Biochemist: The target is a Clostridium transcription factor, possibly just one domain of it: MEPTLISRAKLAERWDFENPNSLIKYENEGIISRNPNFKAPKYYMEEILRIESLGEINPLSPLERRRLERRIEQLERENKMLMQRLNNGKIALGF

The starting binder is a nanobody, numbered sequentially along its chain: EVQLVESGGGLVQPGGSLRLSCAASGVTRDTLSAGWFRQAPGKGREFVATHLRDGNSGRTNYADSVKGRFTISRDNAGNSVYLQMNSLRAEDTAVYYCLFEIEGPSDPDDSYDYWGQGTQVTVSS

The predicted pose of the binder on its target:
Amino acid sequence: MEPTLISRAKLAERWDFENPNSLIKYENEGIISRNPNFKAPKYYMEEILRIESLGEINPLSPLERRRLERRIEQLERENKMLMQRLNNGKIALGF
Amino acid sequence: EVQLVESGGGLVQPGGSLRLSCAASGVTRDTLSAGWFRQAPGKGREFVATHLRDGNSGRTNYADSVKGRFTISRDNAGNSVYLQMNSLRAEDTAVYYCLFEIEGPSDPDDSYDYWGQGTQVTVSS
């Protein structure tokens, strides 16, 4: 049976990081979410497995894939905003 | 060896109340958190409530679905945790598991989770 929760230390071991503190960077970036319901740092295993499944498509780094997906979302929002500004400019000039 | 024993489950009508208890034995290091998860048929384990140790007091957390109806409490030693369930609904039907998070021996980023055997709560009209 899959565990429900995994500690930061065990997650660092699972992902072959030398220091559990390396995961704090990914928490701060929103790539993984520290569970607020517990005193020690831990995560829902369901989230970890989901991240790992993304890495099966890109075996180099599941964390890098999640970072890229967030960047794509950000760029798509910026593109939509720029397209709106361009269209508004065309209306103002009578094109 | 750490052992958890749950009790207090049963069959109740909607609107009824139950009080779950969980006692931990064999604990040799600090209990950081204690709480309850539940699992309905065909679903994963769902968070219900935790009590986080903070000196002689503590902080409680609840799932949105149970706020205002459930109350978690803990004895002074922190080796027993209780869940008072009021205004029970059919969707509260599940096996309820207690959980104790116990401090790891040397690493503050490591903790061990111990789970009870589960106690059935059935809310049926």
């Amino acid at each position: 049976m899959e565990p429900t929760l995994i500690s930061r230390a065990k997650l660092a071991e699972r992902w072959d990081f030398e220091n559990p503190n390396s995961l704090i960077k990914y928490e701060n970036e929103g790539i993984i979410s520290r569970n607020p319901n517990f005193k020690a740092p831990k995560y829902y295993m369901e989230e970890i497995l989901r991240i790992e499944s993304l890495g099966e498509i890109n075996p180099l780094s599941p964390l890098e894939r999640r970072r890229l997906e967030r960047r794509i979302e950000q760029l798509e929002r910026e593109n939509k905003m720029l397209m709106q500004r361009l269209n508004n400019g065309k209306i103002a000039l009578g094109f | 060896e750490v052992q958890l024993v749950e009790s207090g489950g049963g069959l109740v009508q909607p609107g009824g109340s139950l009080r779950l208890s969980c006692a931990a034995s064999g604990v040799t290091r600090d209990t950081l958190s204690a709480g309850w998860f539940r699992q309905a048929p065909g679903k994963g384990r769902e968070f219900v409530a935790t009590h986080l140790r903070d000196g002689n007091s503590g902080r409680t957390n609840y799932a949105d679905s149970v706020k205002g109806r459930f109350t978690i409490s803990r004895d002074n030693a922190g080796n027993s945790v209780y869940l008072q369930m009021n205004s029970l609904r059919a969707e509260d039907t599940a096996v309820y598991y207690c959980l104790f998070e116990i401090e790891g021996p040397s690493d503050p980023d490591d903790s061990y989770d111990y789970w009870g055997q589960g106690t059935q709560v059935t809310v049926s009209s």

How does it sit?

Structural biologist: Every structure and binding effect here is computed rather than measured. The nanobody gathers around the target's Asn37-to-Lys42 stretch. Binder Phe37, Thr50, Leu52 and Leu99 surround target Phe38, while acidic CDR3 residues pair with target Arg8, Lys10 and Lys42. Each trial modifies the parent, meaning the best design so far.

Biochemist: Ser33 in CDR1 hydrogen-bonds to the backbone of target Lys39. Which way does Ser33Leu shift affinity?

Structural biologist: Downward, by prediction, so serine stays. No reliable pose emerges, but leucine lacks the bonding hydroxyl and may crowd the target's loop.

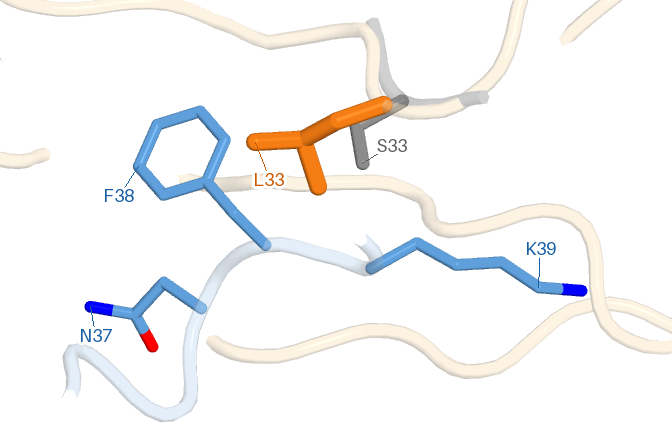
Ser33Leu overlaid on the parent's pose near target Asn37, Phe38 and Lys39, with the old side chain gray, the new one orange and target residues blue. The close-ups each come from a single predicted structure, whose polar contacts are dashed; some don't hold up in repeat predictions, and the text doesn't count them.

Biochemist: In CDR3, Leu99 rests against target Phe38 and Ser111 hydrogen-bonds to target Lys42. Does Leu99Pro with Ser111Ala bind more tightly?

Structural biologist: No, predicted binding is far weaker, with no dependable pose, and both are dropped. Proline may distort the backbone and alanine removes a hydroxyl, so either could be responsible.

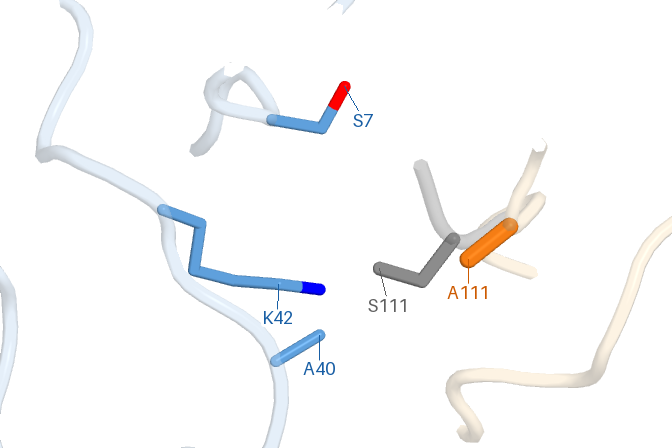
Ser111Ala overlaid on the parent's pose near target Ser7, Ala40 and Lys42.

Biochemist: Is Leu99Ile, at that same contact with target Phe38, an improvement or a regression?

Structural biologist: A predicted improvement, and it becomes the parent. Ile99 still meets the ring, although binder Asp110 loses its salt bridge to target Lys10. Branching closer to the backbone may give a better hydrophobic fit.

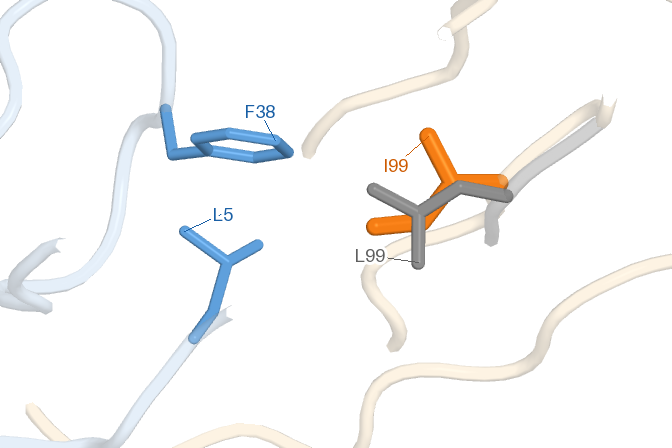
Leu99Ile beside target Leu5 and Phe38.

Biochemist: Arg53 in CDR2 hydrogen-bonds through its backbone to target Lys39. Where does Arg53Thr move affinity?

Structural biologist: Predicted affinity stays about level, so the parent stands. Threonine keeps that bond, which presumably needs no particular side chain. Binder Ser33 loses its bond to target Lys39, and binder Glu101 its packing against target Ala40.

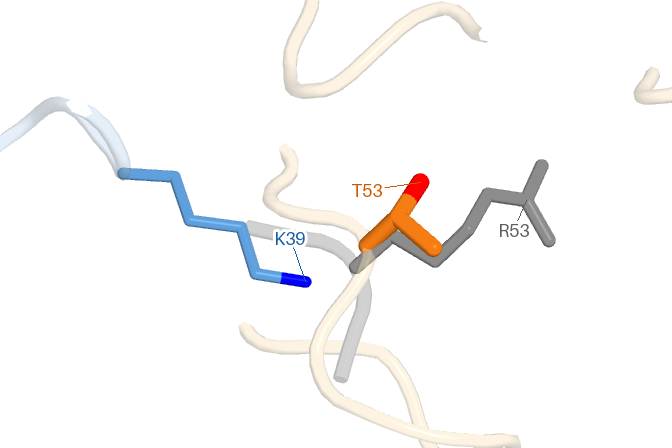
Arg53Thr beside target Lys39.

Biochemist: Now Arg53Thr comes with Tyr112Leu, at a CDR3 position without lasting target contact. Is binding tighter?

Structural biologist: Yes, it is predicted to be tighter, and both carry forward. The contacts change as with Arg53Thr alone, and Leu112 has no steady partner either. The comparison points to Tyr112Leu, by itself or together with Thr53, but the contacts don't explain the gain.

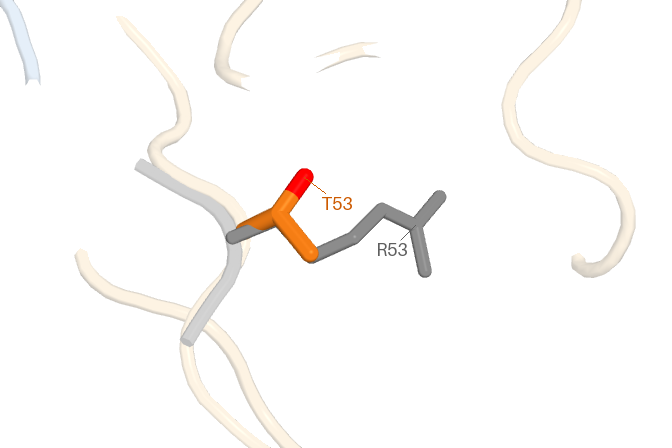
Arg53Thr, with no target residue near enough to draw.

Biochemist: In this parent, Ile99 touches target Phe38 and Asp110 touches target Ala9. Is Ile99Lys with Asp110Val a step forward or back?

Structural biologist: A large step back in the predictions, without a trustworthy pose, so neither stays. Lysine probably brings charge into a hydrophobic contact, while valine removes an acid near basic target residues. Their effects can't be separated.

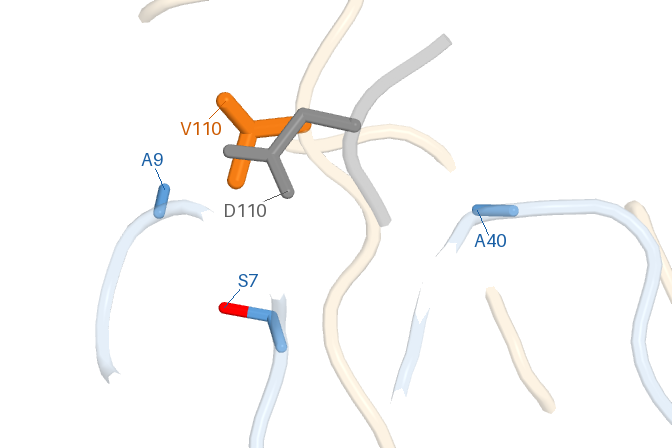
Asp110Val overlaid on the parent's pose near target Ser7, Ala9 and Ala40.

Biochemist: Thr31 in CDR1 has no stable target contact, while Ile99 meets target Phe38. Which way does Thr31Val with Ile99Leu take affinity?

Structural biologist: Computed affinity falls, and the parent remains. Val31 finds no steady partner, Leu99 keeps the ring contact, and binder Glu101 gains packing against target Lys42. The earlier advantage of isoleucine makes the reversal a plausible cause, though Val31 may contribute.

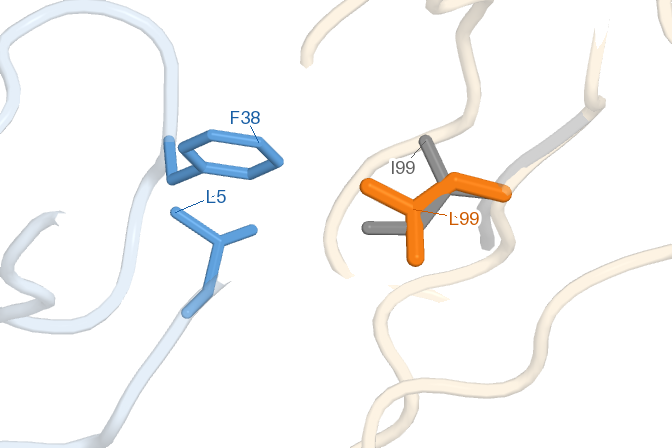
Ile99Leu beside target Leu5 and Phe38.

Biochemist: Glu101 in CDR3 touches target Phe38, hydrogen-bonds to the backbone of target Lys39 and Ala40, and forms a salt bridge with target Lys42. Does Glu101Asp tighten binding?

Structural biologist: Yes, by a large predicted margin, making it the parent. Asp101 gives up those backbone bonds but keeps the ring contact and salt bridge. Binder Ser33 now touches target Phe38 and regains its bond to target Lys39, and binder Asp110 pairs with target Lys10 again. The shorter acid may let neighboring residues settle more snugly against the target.

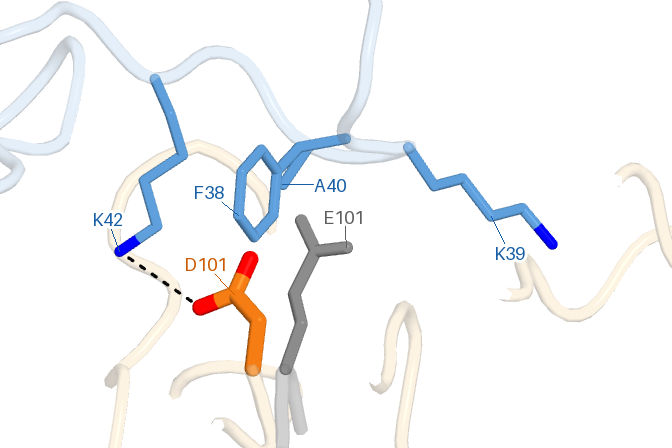
Glu101Asp among target Phe38, Lys39, Ala40 and Lys42.

Biochemist: Asp113 in CDR3 lies against target Lys42 and pairs with its charge. Is Asp113Gly an improvement or a regression?

Structural biologist: A large predicted regression, so aspartate stays. The pose is uncertain, but glycine cannot make the salt bridge and may loosen CDR3.

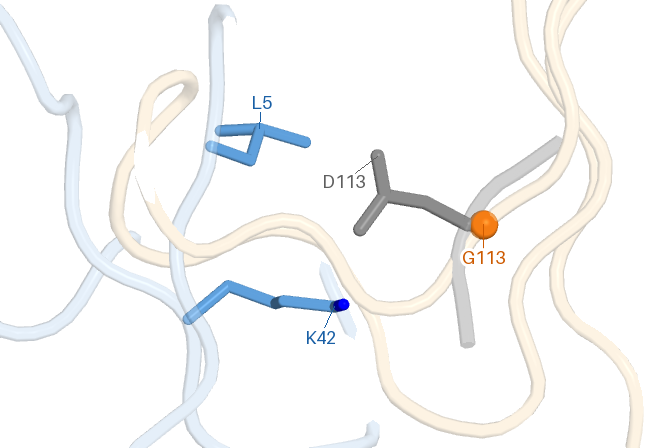
Asp113Gly overlaid on the parent's pose near target Leu5 and Lys42.

Biochemist: Also in CDR3, Asp107 grazes target Ala9, and Ser111 bonds to target Lys42 through both backbone and side chain. How does affinity respond to Asp107Lys with Ser111Asn?

Structural biologist: It is predicted to drop sharply, and both are discarded. Lys107 has no steady contact, and Asn111 rests on target Ala40 instead of bonding to the lysine. Binder Asp101 gains packing against target Lys42, but binder Leu32 and Asp110 lose their links to target Lys39 and Ser7, respectively. Asparagine may be too large, or the added positive charge may suit this basic surface poorly.

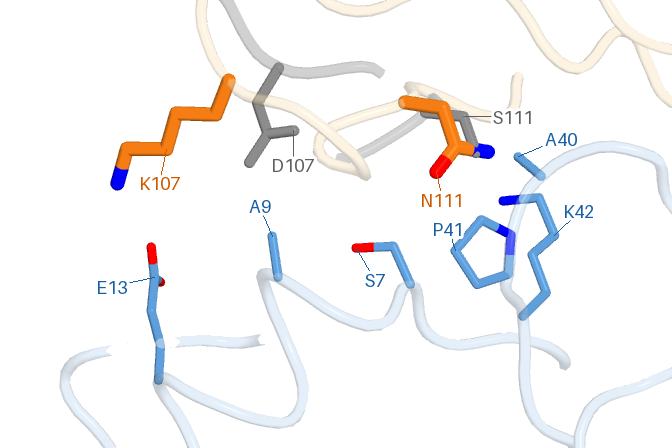
Ser111Asn and Asp107Lys with target residues including Ser7, Ala9, Ala40 and Lys42.

Biochemist: Binder Asp110 now hydrogen-bonds to target Ser7, touches target Ala9 and pairs with target Lys10. Does Asp110Thr bind more tightly?

Structural biologist: No, less tightly by prediction, so it is set aside. Thr110 only brushes target Ala9. Losing the salt bridge and hydrogen bond probably accounts for the decline.

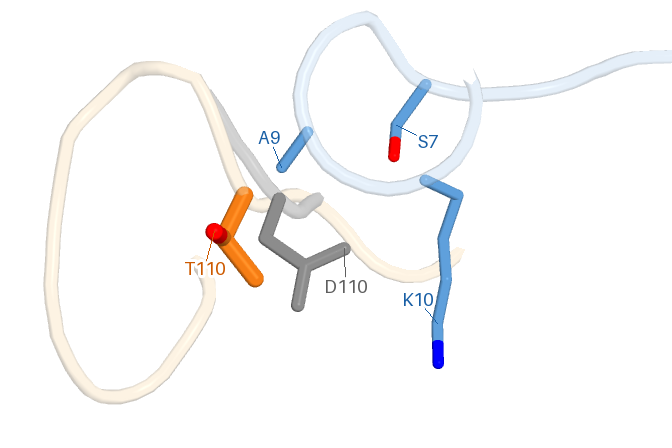
Asp110Thr beside target Ser7, Ala9 and Lys10.

Biochemist: And is Asp110Pro, starting from those same contacts, a gain or a loss?

Structural biologist: A large predicted loss, with no reliable pose, and Asp110 stays. Proline removes the acid, as threonine does, and may also force an unsuitable bend on the loop.

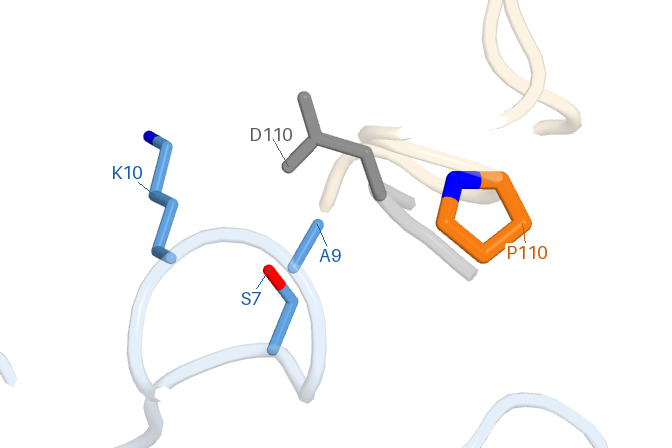
Asp110Pro overlaid on the parent's pose near target Ser7, Ala9 and Lys10.

Biochemist: Binder Ile99 meets target Phe38, and binder Asp113 both touches and pairs with target Lys42. Where does Ile99Leu with Asp113Glu send affinity?

Structural biologist: Downward in the predictions, leaving the parent unchanged. Leu99 still meets the ring, and Glu113 keeps the salt bridge without the packing. Leucine may again fit less well, so the longer acid can't be singled out.

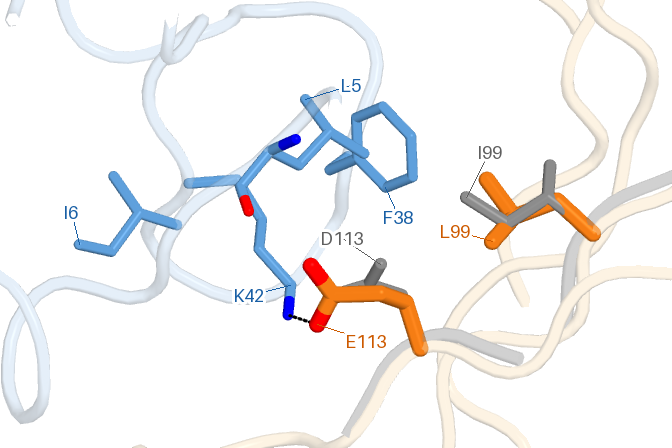
Asp113Glu and Ile99Leu near target Leu5, Ile6, Phe38 and Lys42.

Biochemist: In CDR2, Thr50 bonds to the backbone of target Asn37 and touches target Phe38, while Leu52 lies against target Phe38 and Lys39. Does Thr50Val with Leu52His strengthen binding?

Structural biologist: No, modelled binding is much weaker, the pose is unresolved, and neither is kept. Valine lacks threonine's hydroxyl, and histidine puts a polar ring at a hydrophobic contact. Either could matter.

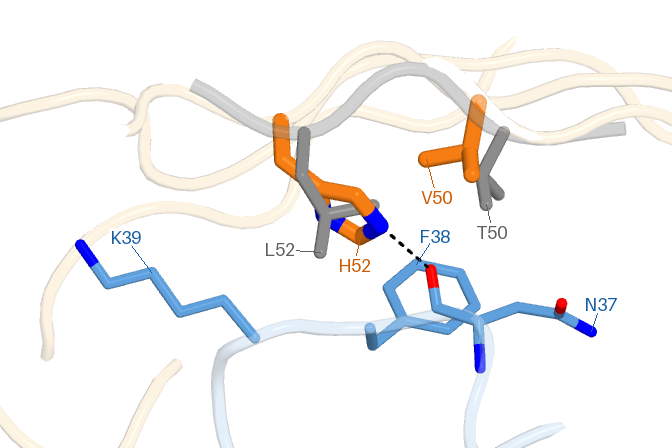
Leu52His and Thr50Val near target Asn37, Phe38 and Lys39.

Biochemist: Arg59 in CDR2 skims target Pro36, and binder Ile99 sits against target Phe38. Is Arg59Asn with Ile99Phe an improvement or a regression?

Structural biologist: A severe predicted regression, so the parent holds. Asn59 has no lasting contact. Phe99 still reaches target Phe38, but binder Thr50 loses that ring, and binder Leu32 and Thr53 lose their contacts with target Lys39. The bulkier phenylalanine may push the target's loop away, although its effect isn't isolated.

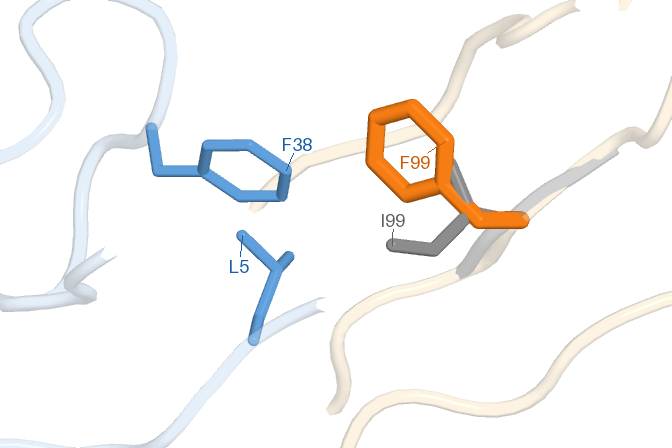
Ile99Phe beside target Leu5 and Phe38.

Biochemist: Binder Ser33 touches target Phe38 and bonds to the backbone of target Lys39. Which way does Ser33Lys shift affinity?

Structural biologist: Steeply downward, by prediction, so serine remains. There is no dependable pose to inspect, but the leucine and lysine results together suggest limited room. Positive charge near target Lys39 may add to the cost.

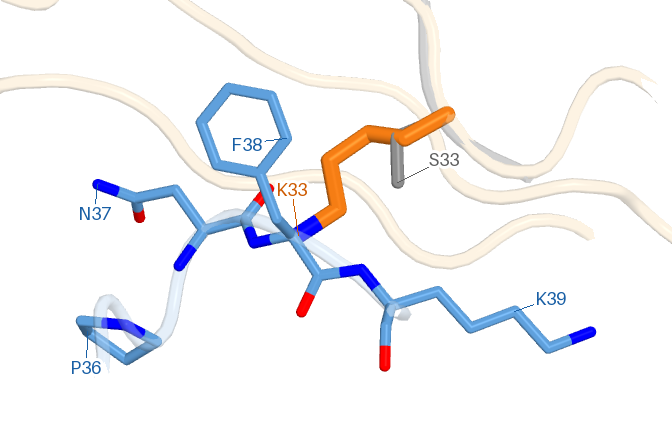
Ser33Lys overlaid on the parent's pose near target Pro36, Asn37, Phe38 and Lys39.

Biochemist: Which design comes out best overall?

Structural biologist: The one carrying Arg53Thr, Leu99Ile, Glu101Asp and Tyr112Leu: EVQLVESGGGLVQPGGSLRLSCAASGVTRDTLSAGWFRQAPGKGREFVATHLTDGNSGRTNYADSVKGRFTISRDNAGNSVYLQMNSLRAEDTAVYYCIFDIEGPSDPDDSLDYWGQGTQVTVSS

It is predicted to bind far better than the start, with moderate certainty about the modelled interface.

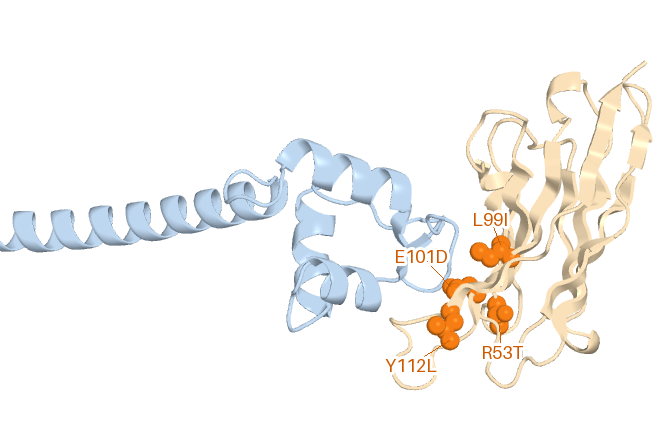
The final complex, with the target pale blue, the binder pale orange and side chains that differ from the start as orange spheres.

Biochemist: What does this target want from a binder?

Structural biologist: The predictions favor a close fit around target Phe38, supplied by binder Ser33, Phe37, Thr50, Leu52, Ile99 and Asp101. They prefer isoleucine to leucine at 99 and aspartate to glutamate at 101, with small hydroxyl-bearing residues at 33 and 50 to bond to the target's backbone.

They also favor an acidic CDR3: Asp101 and Asp113, helped by Ser111, hold target Lys42, while binder Asp109 and Asp110 pair with target Arg8 and Lys10. Binder Leu112 alongside Thr53 is favored for reasons the contacts leave open.

They argue against large side chains at binder position 33 and against removing the acids at 110 or 113. Less certainly, because those substitutions come in pairs, they disfavor proline, lysine or phenylalanine at 99, replacing Thr50, Leu52 or Ser111, and adding positive charge to CDR3.